# A nanobody against the helical face of a DUF6247 protein

The surface this nanobody covers on its target, a DUF6247 family protein from Nocardiopsis, is built from helices and a short loop. Aliphatic side chains form a nonpolar patch, with charged and polar residues around it.

Target sequence: MGEPLFDEPGRALIEQPPPNVAALRAAVAQIAPSRLPEFHSHLAEATTNAESTGSLAPIRAFTHHWSTVVAITRFPERESRLRELEAVVDSGSPDSRAAIKEIQALLAQAETDAGL

Starting nanobody: QVQLQESGGGLVQAGGSLRLSCAASGSSSSHSFMGWYRQAPGKQRELLASINKRGNILYADSVKDRFTISRDNAKNTVYLQINSLKPEDTAVYYCNSLIFSKYFIATEYWGQGTQVTVSS

This is the structural model for those sequences.
């Protein structure tokens, strides 16, 4: 055995699912079941908006958002870092400028990782 | 589904002032961060001023004596007063917001931008 015994930092809990409602629901149920009520509430809203406007845009926005959520949460260390940065911004610290930039970079990375 | 709409841009002579507005719609949630950015042709987008949920304000050093950010929570609107304008302030000005949730990852929103042109 020529490899380390421990997984490298940043190993994903799951593979990134395709950006459809069923696959995203399954992913959320598996890695973040406490978020399912919010997932279902958001889906109901997106569906209602799609029906009222005759457009799939609300559904695409829904899948874009939840694909990003899964792209971050499938790496627990990314979610933890994001929470730390949010606290810096909420405190009003002078470090907030750097924290905002890092939050934006993490979100951009997640969109790239999700194929968005 | 937050939408941000900037307004208040336009053509102004050097030394003049403008007040930019950013109205947020589609959610009554508190915005954890609202910031004003600008981007001149060929340059990177830069953060000018921000205000967080608690009302803490930060400015970029380049503008801190000329620009003032403020917020009207009743109108869900953030303002940027830009004074003593110079031709180098010519850019598209963008509003940005971040909303944090203990159940969601941070969600970022951008407005479409408003053009500010400062003539010499």
């Amino acid at each position: 055995m020529g490899e380390p015994l421990f997984d490298e930092p940043g190993r994903a809990l799951i593979e990134q699912p395709p950006p459809n409602v069923a696959a995203l629901r399954a992913a959320v149920a598996q890695i973040a079941p406490s978020r399912l009520p919010e997932f279902h509430s958001h889906l109901a809203e997106a569906t209602t908006n799609a029906e009222s406007t005759g457009s799939l845009a609300p559904i695409r926005a829904f899948t874009h958002h939840w694909s990003t959520v899964v792209a971050i949460t499938r790496f627990p260390e990314r979610e933890s870092r994001l929470r730390e940065l949010e606290a810096v911004v909420d405190s009003g610290s002078p470090d907030s400028r750097a924290a905002i930039k890092e939050i934006q970079a993490l979100l951009a990375q997640a969109e790239t990782d999700a194929g968005l | 589904q937050v939408q941000l709409q900037e307004s208040g841009g336009g053509l102004v002579q050097a030394g003049g002032s403008l007040r930019l507005s950013c109205a947020a719609s589609g959610s009554s949630s508190s915005h954890s961060f609202m910031g004003w950015y600008r981007q001149a042709p060929g340059k990177q987008r830069e953060l000018l001023a921000s205000i967080n949920k608690r009302g803490n304000i930060l400015y970029a050093d380049s503008v801190k004596d000329r620009f003032t950010i403020s917020r009207d929570n009743a109108k869900n609107t953030v303002y940027l007063q830009i004074n003593s304008l110079k031709p180098e302030d010519t850019a598209v000005y963008y509003c940005n917001s971040l909303i944090f949730s203990k159940y969601f990852i941070a969600t970022e929103y951008w407005g479409q931008g408003t053009q500010v042109t400062v003539s010499s």

All structures are computed, and each mutation's effect is judged from the predicted interface, not measured. Each mutant is made from and compared with the reference, the best design so far. Numbering runs sequentially along each chain, not by an antibody scheme, and residues belong to the binder unless marked as the target's.

## CDR3 and the nonpolar patch

I to V at position 105 ranks lower than the starting design. I105 rests against target V69, I72 and L82, whereas valine, one carbon shorter, holds no steady contact. F100 also loses target D90. The extra reach of isoleucine probably matters here.

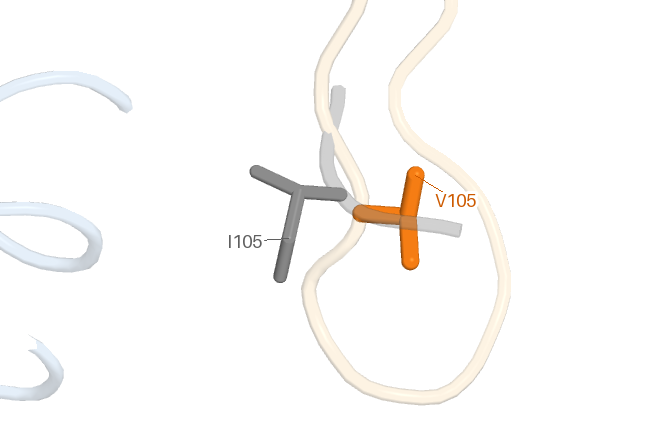
I to V at 105, with the old binder laid onto the new pose; close-ups show old side chains in gray, new ones in orange and target residues in blue, though none is near enough here. These views use one predicted model apiece and draw its polar contacts as dashes; the description keeps to bonds found in a majority of the models.

L to R at position 98 with A to G at position 106 is predicted to be severely damaging. L98 lies against target I100 and I103, and A106 grazes the same patch. The mutant cannot be placed with confidence. Burying a charge among isoleucines is a plausible cause, but glycine may also loosen the loop.

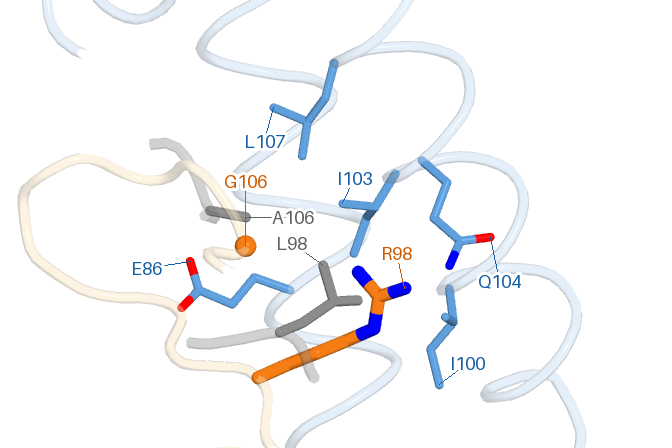
L to R at 98 and A to G at 106, with target I100, I103 and L107.

S to G at position 32 with F to I at position 104 leaves the ranking about level, and neither is kept. Position 32 skims target V89 and D90 either way. I104 retains target E38 but gives up target H65, W66 and a backbone hydrogen bond to target R83. New contacts may compensate: K53 forms a salt bridge with target D90, and I105 meets target R35.

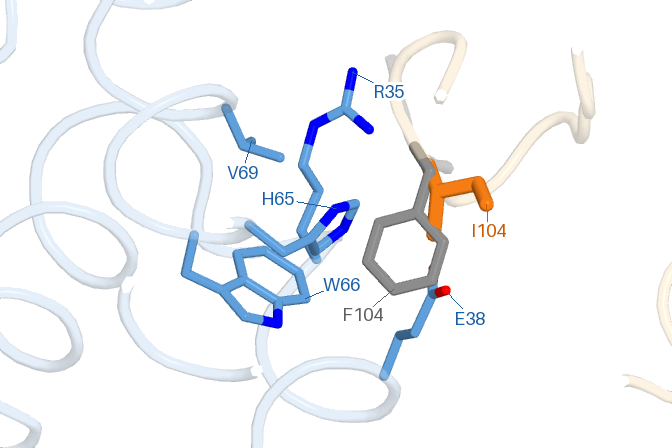
F to I at 104, with target E38, H65 and W66.

R to K at position 54 with A to V at position 106 ranks higher and becomes the reference. Position 54 stays marginal, near target D90. Valine settles against target L82, I103 and L107, which alanine only brushes. Elsewhere, L58 gains target P94 while F100 loses target V89 and D90. Better filling of the patch is the likely benefit, although neither mutation is tested alone.

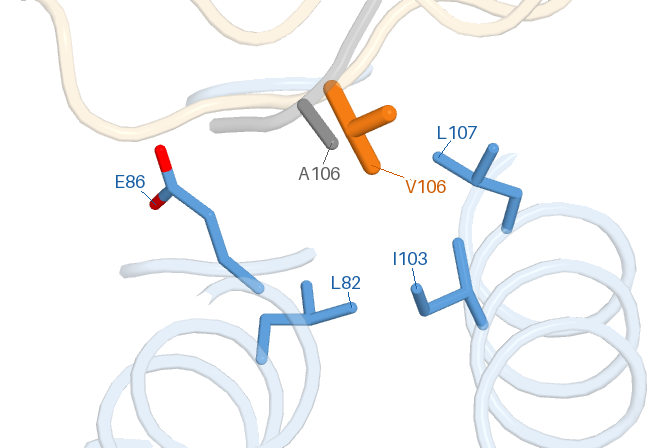
A to V at 106, with target L82, I103 and L107.

I to P at position 105 is predicted to be damaging. Proline touches target V69 as well as I72, isoleucine's partner in this reference, and F100 regains target V89 and D90. These contacts do not explain the drop; proline may constrain the backbone unfavorably.

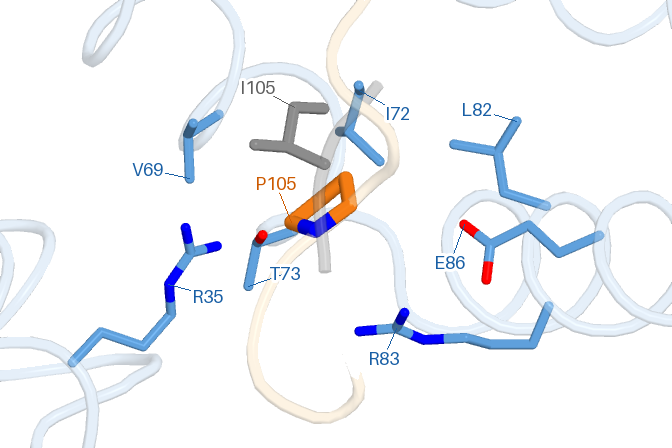
I to P at 105, with target V69, I72 and L82.

## The target loop and its flanking helices

With L to M at position 58, the design ranks far lower. This CDR2 side chain moves from target P94 to target S96 and R97. The exchange offers no clear reason for so large a loss.

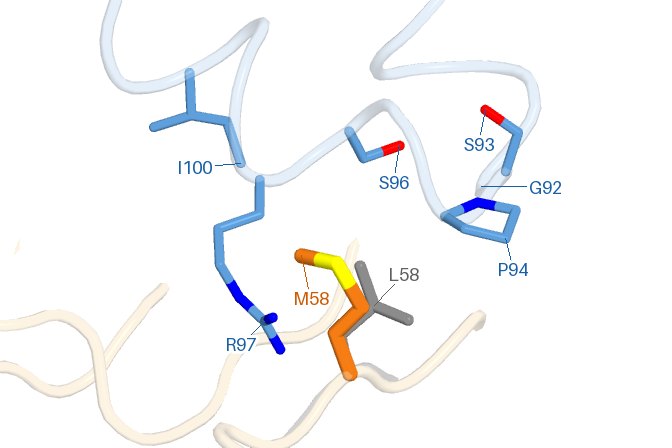
L to M at 58, with target P94, S96 and R97.

F to Y at position 100 also ranks far lower. Phenylalanine lies on target E86 and I103, while tyrosine meets target V89, I100 and I103 with the binder docked differently. The original arrangement may have no good place for the added hydroxyl.

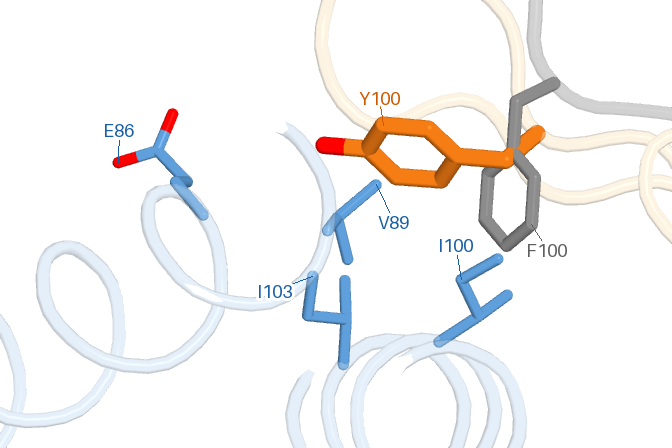
F to Y at 100, with the old binder laid onto the new pose beside target E86, V89, I100 and I103.

F to V at position 33 is predicted to be advantageous and is carried forward. This CDR1 residue trades target I100 for target V89, and L58 shifts from target P94 to target S96. A compact nonpolar side chain may let the binder sit more comfortably than the ring does.

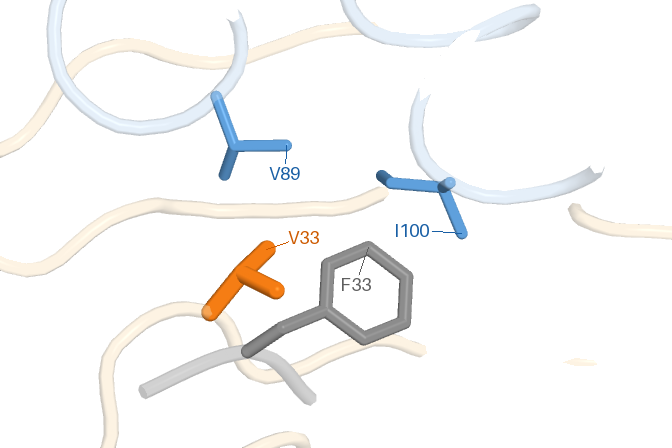
F to V at 33, with target V89 and I100.

N to Q at position 56 with L to W at position 98 ranks far below the new reference. N56 sits against target G92, and L98 against target I103, but the mutant has no reliable placement. Both replacements are larger, so crowding at either site is possible.

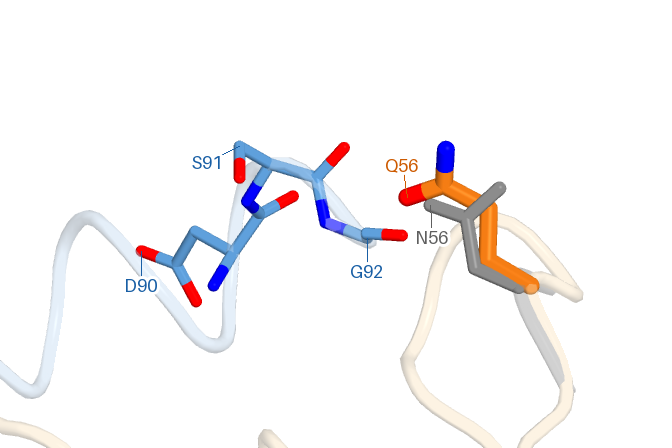
N to Q at 56, with the mutant laid onto the earlier pose beside target D90, S91 and G92.

## The polar rim

N to A at position 52 with Y to F at position 103 is predicted to be strongly damaging. N52 hydrogen-bonds to the backbone of target V89 and D90, and alanine makes no lasting contact. F103 keeps tyrosine's contact with target E38 and its backbone hydrogen bond to target R35, though not its packing against that arginine. Losing the asparagine's bonds seems the likelier cause, but the pair leaves this open.

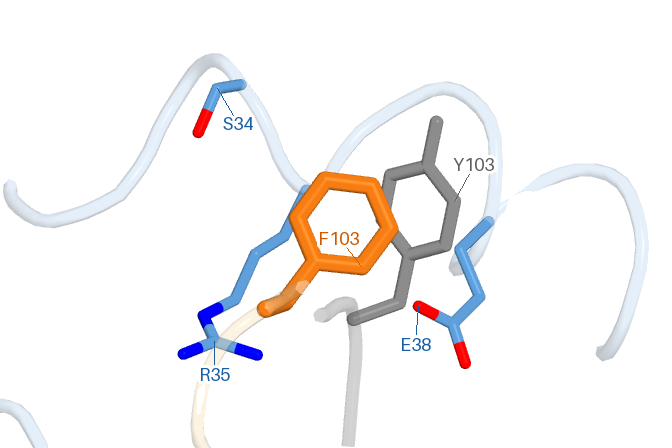
Y to F at 103, with target R35 and E38.

H to K at position 31 with Y to T at position 103 ranks higher, and both join the reference. Neither residue at 31 has a steady partner. Threonine gives up target R35, hydrogen-bonds to target E38 and nestles against target W66, while K53 gains a salt bridge with target E86. A short hydroxyl side chain plausibly suits the glutamate, although the added positive charge may also contribute.

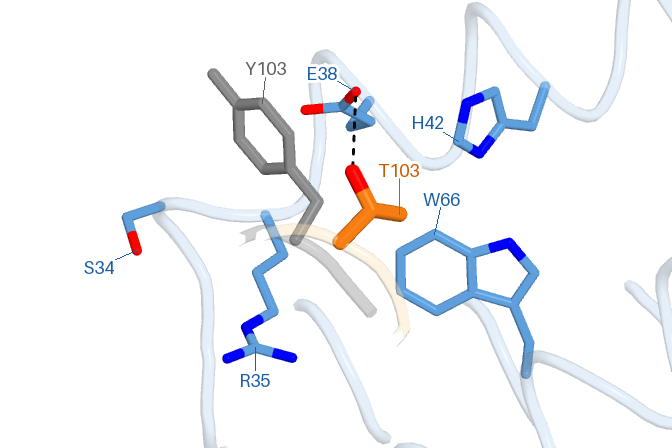
Y to T at 103, with target R35, E38 and W66.

N to P at position 96 with T to I at position 103 ranks far lower. N96 only brushes target Q104, T103 bonds to target E38, and the mutant yields no dependable complex. Isoleucine lacks the hydroxyl, and proline could distort the base of CDR3, so either may be responsible.

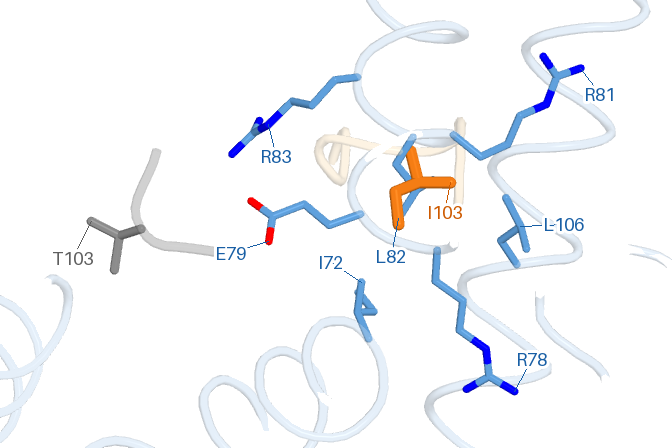
T to I at 103, with the mutant laid onto the earlier pose beside target I72, E79, L82 and R83.

## CDR2 and CDR3 beside the charged side chains

F to W at position 100 with K to E at position 102 ranks lower. Tryptophan keeps target E86 and I103, while glutamate loses lysine's faint contact with target R35 and R83. K53 loses its salt bridges to target E86 and D90, which pass to K31 and K54 respectively, and L47 no longer lies against target R97. This rearrangement may be the cost.

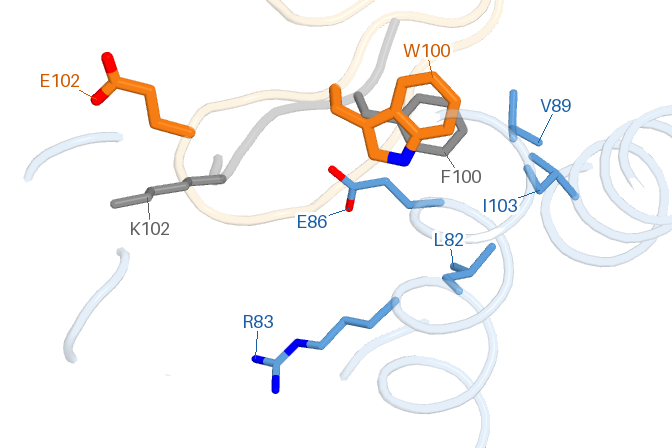
F to W at 100 and K to E at 102, with target R83, E86 and I103.

K to D at position 102 with T to L at position 107 is predicted to be tolerated, ranking about the same, and the reference stands. Both original residues are peripheral. D102 adds a backbone hydrogen bond to target R35 and L107 leans on target H65, without evident benefit.

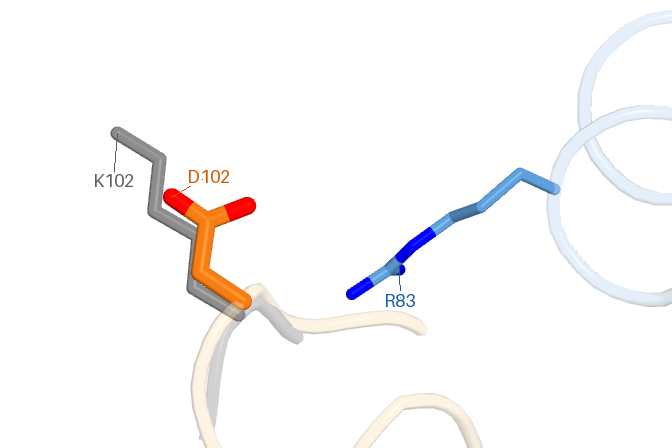
K to D at 102, with target R83.

N to R at position 52 is predicted to be highly damaging. Arginine still bonds to the backbone of target V89 and D90 and now presses against both. However, K53 loses its bridges to target E86 and D90, while K31 picks up the latter. A long cation here may displace the neighboring lysine.

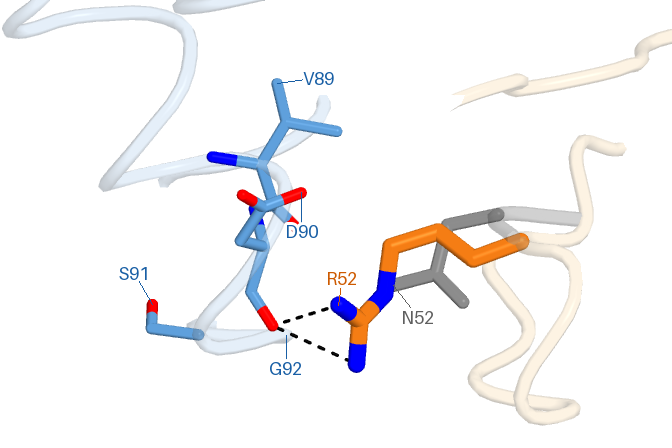
N to R at 52, with target V89, D90 and G92.

F to N at position 100 with I to W at position 105 ranks far lower. N100 hydrogen-bonds to target E86 but loses target I103. W105 only grazes target I72 and L82, where isoleucine fits among target R35, I72, E79 and L82. T103 and F104 also lose packing. New contacts from T107 to target H65 and E108 to target Q104 apparently cannot offset a poorly seated loop.

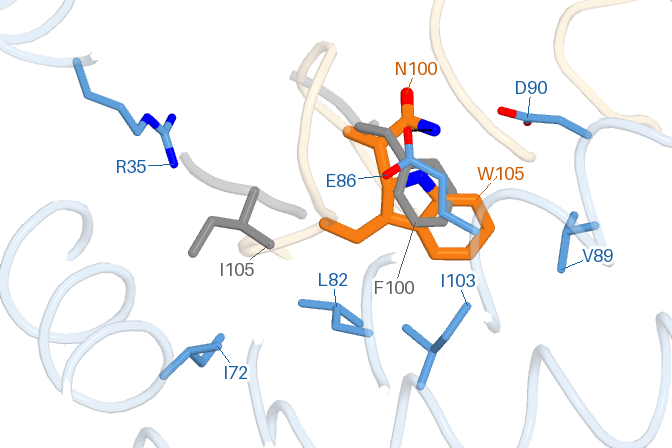
F to N at 100 and I to W at 105, with target I72, L82, E86 and I103.

## The whole interface

The best design carries H to K at 31, F to V at 33, R to K at 54, Y to T at 103 and A to V at 106. It ranks far higher than the start, and its interface is predicted with confidence.

Its sequence: QVQLQESGGGLVQAGGSLRLSCAASGSSSSKSVMGWYRQAPGKQRELLASINKKGNILYADSVKDRFTISRDNAKNTVYLQINSLKPEDTAVYYCNSLIFSKTFIVTEYWGQGTQVTVSS

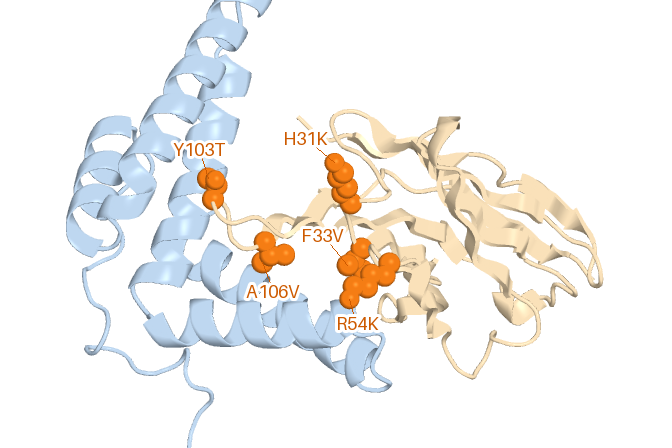
The final complex, with the target pale blue, the binder pale orange and side chains that differ from the start as orange spheres.

The predictions favor a CDR3 with closely fitted nonpolar side chains: L98 and F100 on target I103, I105 against target I72 and L82, and V106 on target L82, I103 and L107. In CDR1, valine is preferred to phenylalanine at 33, the only gain traced to a single mutation.

Around this core, they favor small hydrogen-bonding residues, with N52 at the backbone of target V89 and D90 and T103 at target E38, plus a positive K53 beside target E86 and D90. Y37 and E108 bond to target Q104, and L47 to target R97, but these positions and K53 are untested. Positions 32, 102, 104 and 107 show some latitude in paired mutations.

The predictions argue against shortening or stiffening I105, adding a hydroxyl to F100, or placing methionine at 58 or arginine at 52. With less certainty, since the evidence comes from pairs, they also disfavor charge or bulk at 98, alanine at 52 and proline at 96.